A proline on a strand of the target, flanked by an isoleucine and a valine-bearing loop, lay at the center of the site. The target was a DUF1543 domain-containing protein from Prochlorococcaceae, and the binder was a 66-residue minibinder.

Target sequence: MNLSLFIVVLGGRSLKSNIEIHDVRWVLGETIEDTFPELRKQWLGKKSGLHIDSYKCIKYIDGYQIIISKSNKVNLNSPKIEDLKLWFVNLGGYNPKKMYEEHEFTLVVAQKAIEAKKKAKINWETTLKNKHNDDYSGINYFEQVDDLHPIKIKNWEIKLIPDVQERSEKIIPDWYGYRRIDKF

Starting binder: MDNENRRSFRYRGYSFLAFRWRNGDWYALIYDSDGDFRWVVWWPARRYDLNIAEVVRLAKEAFDAQ

A model of the two together, with the target as the first chain:
Amino acid sequence: MNLSLFIVVLGGRSLKSNIEIHDVRWVLGETIEDTFPELRKQWLGKKSGLHIDSYKCIKYIDGYQIIISKSNKVNLNSPKIEDLKLWFVNLGGYNPKKMYEEHEFTLVVAQKAIEAKKKAKINWETTLKNKHNDDYSGINYFEQVDDLHPIKIKNWEIKLIPDVQERSEKIIPDWYGYRRIDKF
Amino acid sequence: MDNENRRSFRYRGYSFLAFRWRNGDWYALIYDSDGDFRWVVWWPARRYDLNIAEVVRLAKEAFDAQ
């Protein structure tokens, strides 16, 4: 069994919302389709109209491989790897020409929340410096971490194993669009 | 490529990748014949002063002991 970690952007409606609501979920599967039952279970809005906007299979972050294993597995000479965690970090900022707060999320590997926040902001600043288009002219004001979560999956361990090639993926979708998952 | 900090080898039908990580720690990653990751062995630098030959030997011993 070769389980992978997916990060998935969901869209849909709640009972009283005037506009579509979104959430970012992290779930396991061998394929994206394997994740649909858990995504439906996690969704707190209306089941009707629930859809995926985008997803990415997460394999390498900050020089670490993302390996999924059972929580109850015991390995000889497999001591506790340093207290590293995979962090979801959602950044918020304002464009004075727009009514909505803008958001970007990233994933980082760090031991502590403070380190995760710092890495996420550096990643954002690096991304902004490498872009030469008007779409980001107001985003230099990203000033806050809106959400910070260690990624954990019930009954499974996410192991952060050094990658000898030190690969680190940018958080860009493997797929984006509109895919209903509310129907069987 | 193999060197003083890294060695790829096969043992008992499994593929091993032993290496020194950027923080100085040693790791051995162990994959089955299908290429699926099975085990990791870790030797922190603050507790172990090893070279690649010792790490290869210890990785095989750890594999045999499970």

Every structure, and the effect of every mutation, came from computational prediction rather than measurement.

At the start, the binder's Phe19, Trp21 and Tyr27 gathered around target Pro162, its Leu29 met Ile161, and its Arg6, Leu17 and Phe19 covered Val164. Binder strand 4 ran past a second target segment, from Asn75 to Glu82. Each step was compared with the working design, meaning the best variant up to that point.

Step 1 made D2S/V56I/R57E, in the binder's opening loop and its helix. None of the old residues kept in touch with the target. Compared with the starting design, the mutations produced looser predicted binding and were dropped. The variant could not be placed reliably on the target, and the contacts did not explain the loss.

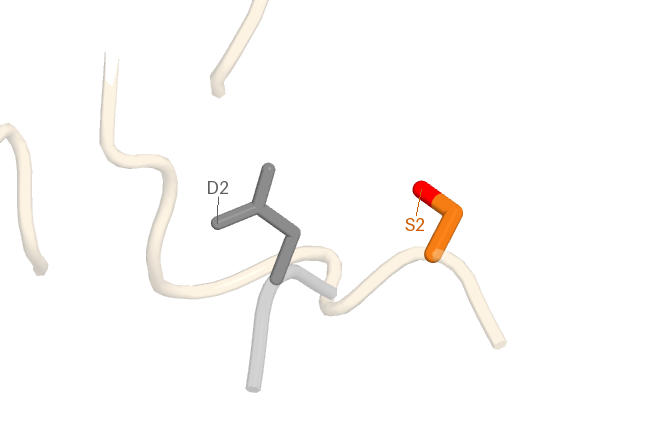
D2S, overlaid on the earlier pose, with the old side chain gray and the new one orange; target residues, blue in close-ups, were too distant to draw. The close-ups each come from a single predicted structure, whose polar contacts are dashed; the text counts only contacts that most of the models share.

Step 2 made R38W on strand 4, where the arginine had no lasting target contact. The mutation had an essentially neutral influence on computed binding and was not kept. The tryptophan found no partner either, although binder Trp21 lost its hydrogen bond to target Tyr64.

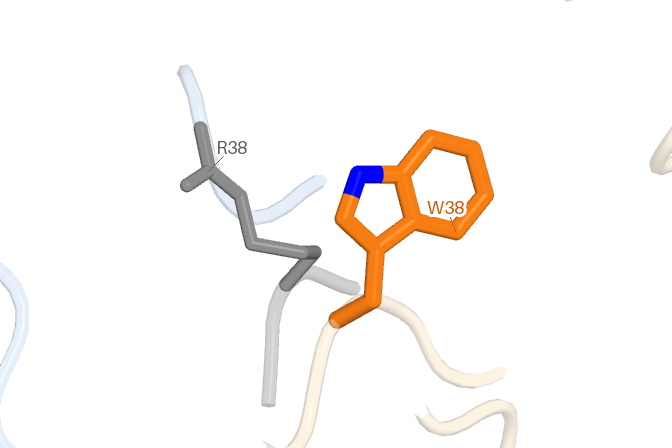
R38W, with no target residue near enough to show.

Step 3 made W39T, removing a strand 4 ring that rested on target Asn75. For predicted binding, it was about neutral, and Trp39 stayed. The threonine made no steady contact, which suggested that the ring's packing against Asn75 was worth little in this pose.

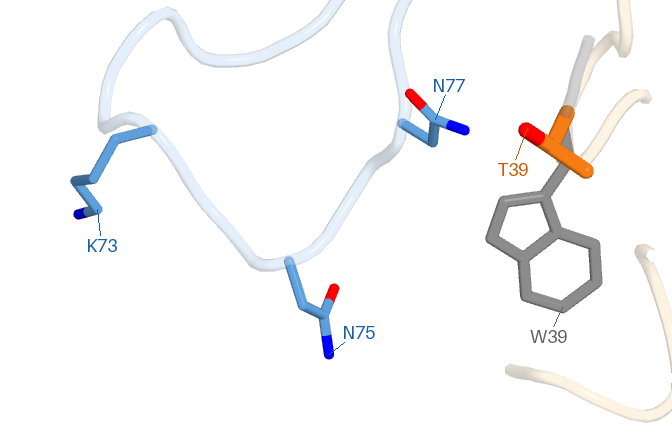
W39T beside target Lys73, Asn75 and Asn77.

Step 4 made L17F/F37L/V40L. On strand 2, Leu17 had lain against target Val164; on strand 4, Phe37 had grazed Ile67, and Val40 had grazed Asn77, Ser78 and Ile161. With these mutations, the complex was expected to form less readily, and they were set aside. No dependable pose emerged. Crowding at Val164 was one possibility, but the three effects could not be separated.

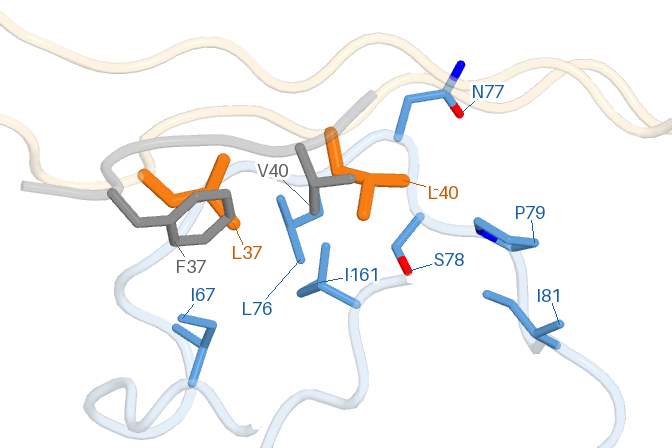
V40L and F37L, with target residues including Ile67, Asn77, Ser78 and Ile161.

Step 5 made R22K/L29M. Arg22, in a binder loop, had formed a salt bridge with target Glu166 and a hydrogen bond to the Asp62 backbone, while Leu29 on strand 3 had touched Ile161. Bearing both substitutions, the binder was predicted to bind less strongly, and neither was kept. Its placement was uncertain. Charge and hydrophobicity were conserved, so side-chain shape probably mattered at one or both positions.

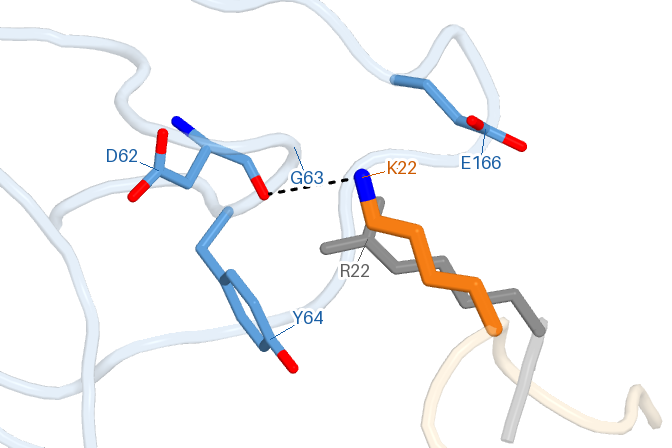
R22K near target Asp62, Gly63, Tyr64 and Glu166.

Step 6 made W21L/W42H. Trp21 on strand 2 had spread across target Gly63, Tyr64, Pro162, Asp163 and Glu166, hydrogen bonding to Tyr64. Trp42 on strand 4 had covered target Pro79, Lys80 and Ile81. Incorporating the pair boosted predicted affinity, and the variant became the working design.

Leu21 touched only Glu166, and His42 just brushed Ser78. However, binder Phe19 now reached Asp163, Phe37 reached Ile161, and Arg22 traded its bond to Asp62 for a backbone hydrogen bond with Glu166. Removing bulky rings may have let their neighbors settle closer, though neither mutation was tested alone.

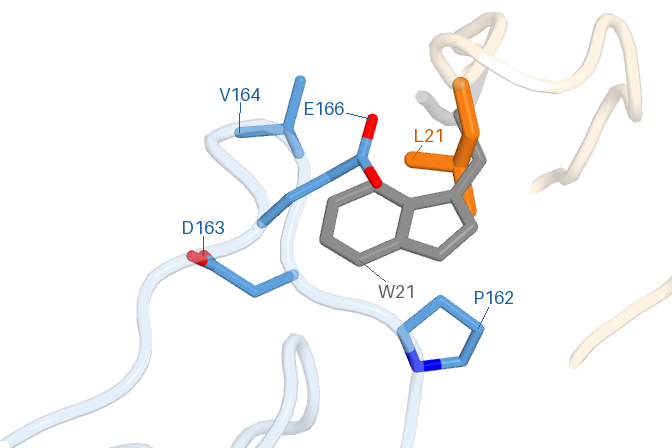
W21L, with the old binder overlaid on the new pose, beside target Pro162, Asp163, Val164 and Glu166.

Step 7 made L29F, at the strand 3 leucine that sat against target Ile161. Relative to the working design, it produced much looser modelled binding and was rejected. No convincing complex was obtained. The space beside Ile161 probably could not take a rigid aromatic ring.

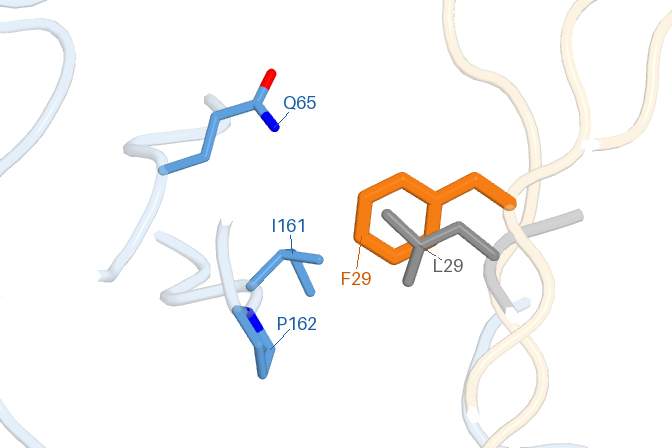
L29F with target Gln65, Ile161 and Pro162.

Step 8 made L29M alone, at the same contact with target Ile161. This mutation disfavored predicted binding, so Leu29 remained. The methionine reached both Ile67 and Ile161, but the binder moved. Its Phe19 came off Pro162 and Asp163, Leu21 left Glu166 for Pro162 and Val164, and Val40 met Ile161. Together with step 7, this suggested that side chains longer than leucine disturbed the seating of the sheet.

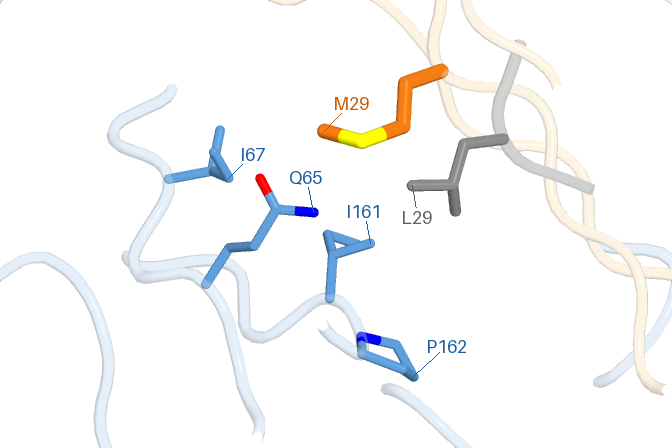
L29M with target Gln65, Ile67, Ile161 and Pro162.

Step 9 made R22Q/V40R. Arg22 had held target Glu166 through packing and a backbone hydrogen bond, and Val40 had skimmed Asn75 and Leu76. For computed binding, the pair was strongly detrimental and was discarded. The pose was unresolved. Losing a positive charge beside Glu166, or placing one near the target's hydrophobic Leu76 and Ile81, could each have been costly.

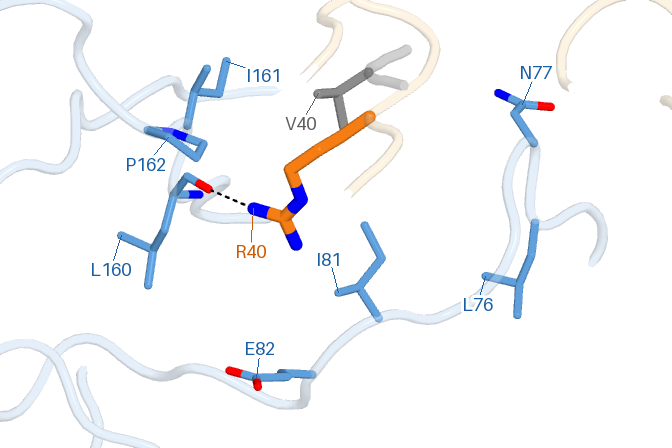
V40R, with target residues including Leu76, Ile81, Ile161 and Pro162.

Step 10 made M1Q/R38Y/V40Y. The binder's terminal Met1 and strand 4 Arg38 had no regular partners, and Val40 lay lightly against target Asn75 and Leu76. After these mutations, the complex was predicted to form less readily, and the working design stood. Tyr38 hydrogen bonded to Asn75 and Tyr40 leaned on Pro79 and Ile81, but the pose changed and binder Phe19 lost Asp163. The new contacts seemed not to repay that displacement.

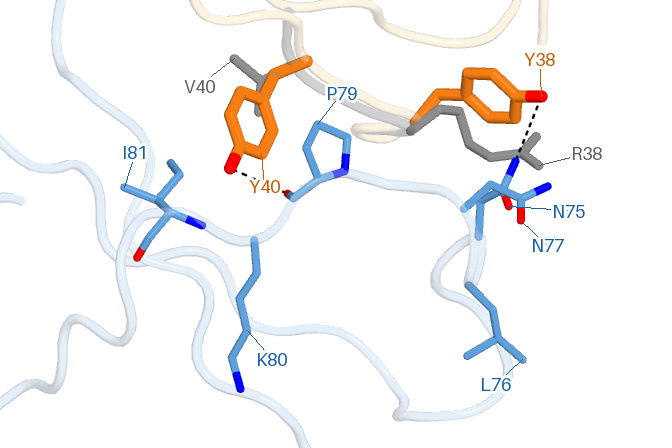
V40Y and R38Y, with target residues including Asn75, Pro79 and Ile81.

Step 11 made V40M/H42T/A45K. Val40 had made only glancing contact with target Asn75 and Leu76, as had His42 with Ser78, and Ala45 in the following loop had none. Bearing these substitutions, the binder was predicted to bind far more strongly, and all three entered the working design.

Met40 nestled among target Leu76, Ile81 and Pro162, paired its backbone with that of Asn75, and made a backbone hydrogen bond to Asn77. Binder Arg38 also paired with the Asn75 backbone. Thr42 only grazed Asn77 and Ser78, and Lys45 stayed free. A flexible hydrophobic side chain bridging the two target segments was the likeliest explanation, although this step did not isolate it.

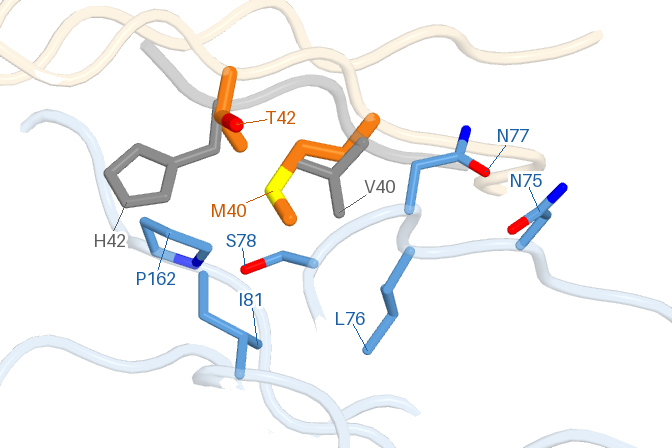
V40M and H42T with target Asn75, Leu76, Asn77, Ser78, Ile81 and Pro162.

Step 12 made L17A/F19R on strand 2. Both old residues had covered target Val164, and Phe19 also lay over Pro162 and Asp163. Incorporating them sharply reduced predicted affinity, and they were dropped. No reliable arrangement was found. Shortening one side chain and charging the other presumably stripped the hydrophobic cover from the proline and valine.

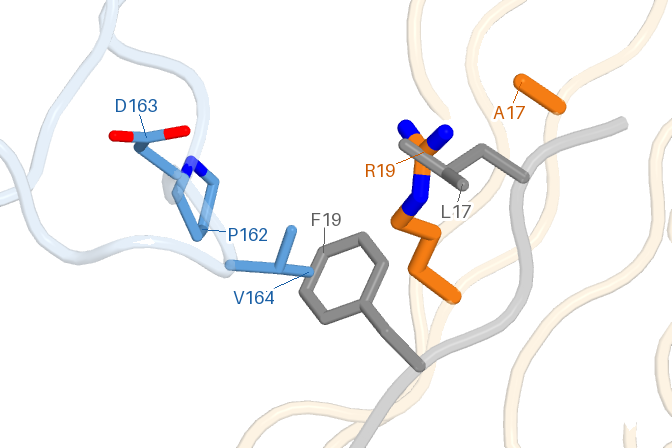
F19R and L17A facing target Pro162, Asp163 and Val164.

Step 13 made L21M, where the strand 2 leucine had rested on target Glu166. Compared with the working design, it produced much looser computed binding, and Leu21 was retained. The methionine added contact with Pro162, but the binder shifted: its Tyr27 left Ile81, Phe37 left Leu76, and Arg38 lost its backbone pairing with Asn75. A longer reach here appeared to unseat the other side of the interface.

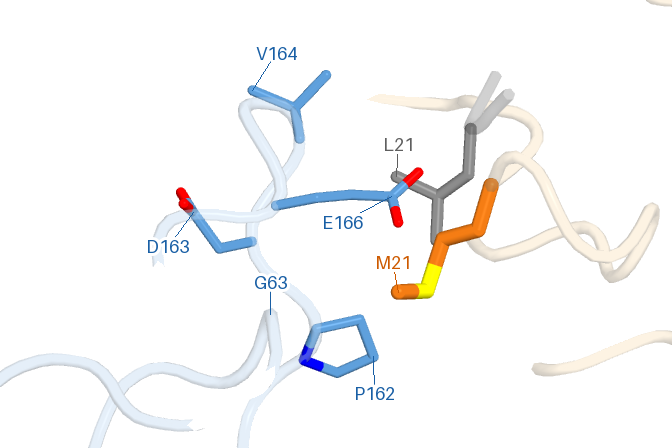
L21M with target Gly63, Pro162, Asp163, Val164 and Glu166.

Step 14 made R38Y alone, at a residue whose backbone was now hydrogen bonded to that of target Asn75. The mutation disfavored modelled binding and was not adopted. Tyr38 held no steady contact, and in the altered pose binder Phe37 lost Val74 and Leu76, while Trp39 lost Asn75. Tryptophan had been tolerated here before the backbones paired, so a ring may have been costly mainly when there was a pairing to disturb.

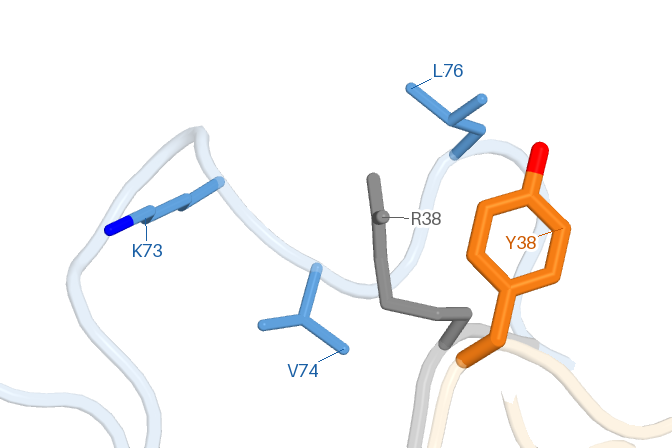
R38Y near target Lys73, Val74 and Leu76.

Step 15 made R38Y/M40L. Both old residues had paired with the target's Asn75 backbone, and Met40 had also engaged Leu76, Asn77, Ile81 and Pro162. For predicted binding, the combination was severely detrimental and was rejected. Leu40 kept the hydrophobic partners, but the backbone bonds at both positions vanished, and Tyr38 merely brushed Asn72 and Val74. As the binder moved, its Phe19 lost Asp163 and Phe37 lost Leu76. The drop exceeded that of R38Y alone, suggesting that leucine could fill the patch without keeping the strand aligned.

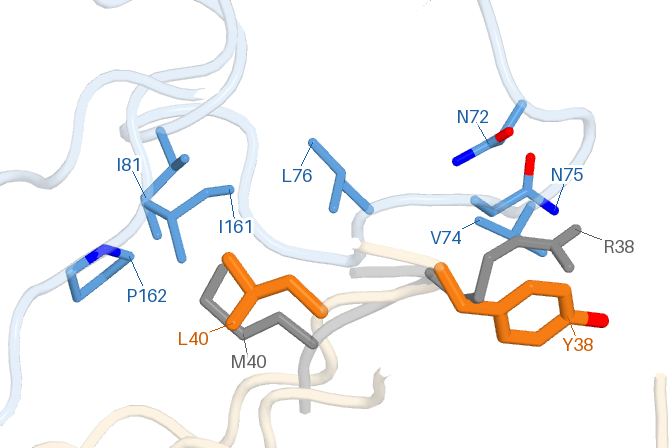
M40L and R38Y, with target residues including Asn75, Leu76, Ile81 and Pro162.

Step 16 made F19W, enlarging the strand 2 ring that lay across target Pro162, Asp163 and Val164. With this mutation, the complex was expected to form far less readily, so Phe19 stayed. The variant had no trustworthy pose. Aromatic character alone was apparently insufficient, and the indole was probably too large for the space.

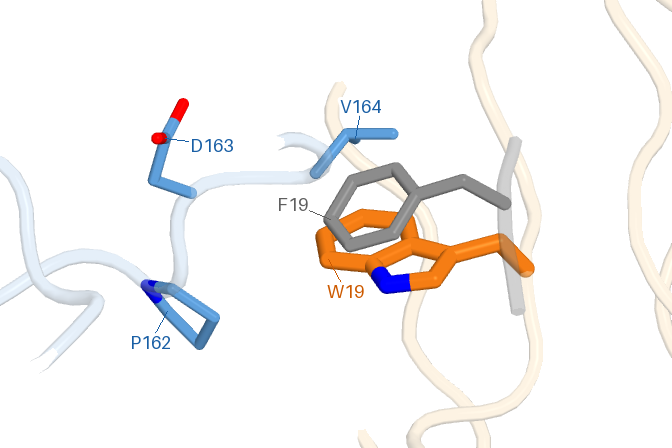
F19W beside target Pro162, Asp163 and Val164.

Step 17 made R22S/Y27F/M40V. Arg22 had held target Glu166 by packing, a salt bridge and a backbone hydrogen bond. Tyr27 on strand 3 had touched Ile81 and Pro162, and Met40 had bridged the two target segments. Bearing these mutations, the binder bound less strongly in the prediction, and none was carried forward.

Ser22 hydrogen bonded to Glu166 without the salt bridge, and Phe27 kept only Pro162. Val40 lay against Val74 and Asn75 and paired with the backbones of Val74 and Leu76. Binder Arg38 and Trp39 lost Asn75, while Trp39 and Gln66 replaced Phe37 against Leu76. Strand 4 seemed to have slipped in register, though no single mutation could be blamed.

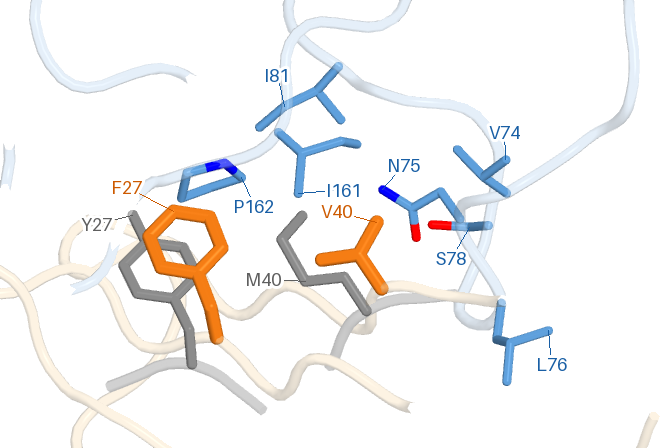
M40V and Y27F, with target residues including Val74, Asn75, Leu76, Ile81 and Pro162.

Step 18 made R47E in the loop after strand 4, where the arginine had no persistent target contact. Incorporating it boosted predicted affinity, and it joined the working design. The glutamate had no steady partner either, so the contacts did not explain the gain. A longer-range effect of the charge reversal was possible.

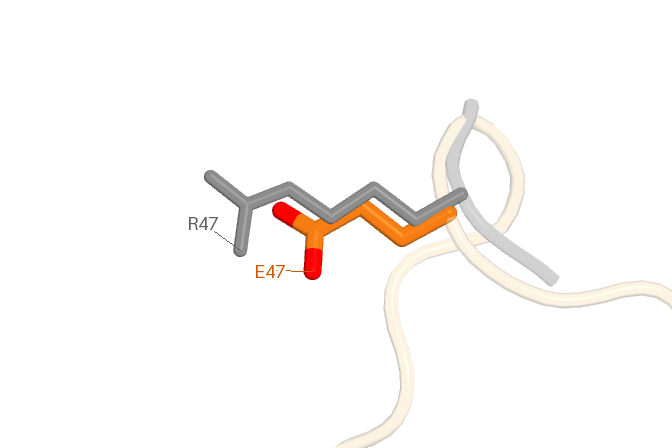
R47E, with no target residue close enough to appear.

That variant was the best overall, with a confidently modelled interface and far better predicted binding than the start. It carried W21L/V40M/H42T/A45K/R47E.

Final binder: MDNENRRSFRYRGYSFLAFRLRNGDWYALIYDSDGDFRWMVTWPKREYDLNIAEVVRLAKEAFDAQ

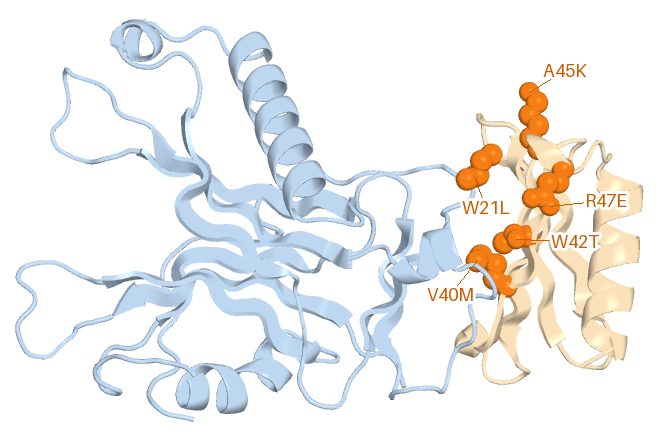
The whole final complex, with the target pale blue, the binder pale orange, and side chains that differ from the start as orange spheres.

The predictions favored a binder sheet that covered target Ile161, Pro162 and Val164 with closely sized hydrophobic side chains. On the binder, that meant phenylalanine at 19 and leucine at 21 and 29, supported by Arg6, Leu17 and Tyr27. Binder Arg22 supplied a positive charge beside target Glu166, although it was never changed alone. The predictions also favored backbone pairing from binder positions 38 and 40 to target Asn75, with Phe37 against Val74, Leu76 and Ile161, and a methionine at 40 reaching Leu76, Ile81 and Pro162.

They disfavored larger side chains at binder positions 19 and 29, methionine at 21 or 29, and tyrosine at 38 once the backbones had paired. Combinations that put arginine at 19 or 40, or replaced Met40 with a branched residue, also fared poorly. A new local contact was generally not worth having if it pulled Phe19 or strand 4 out of place.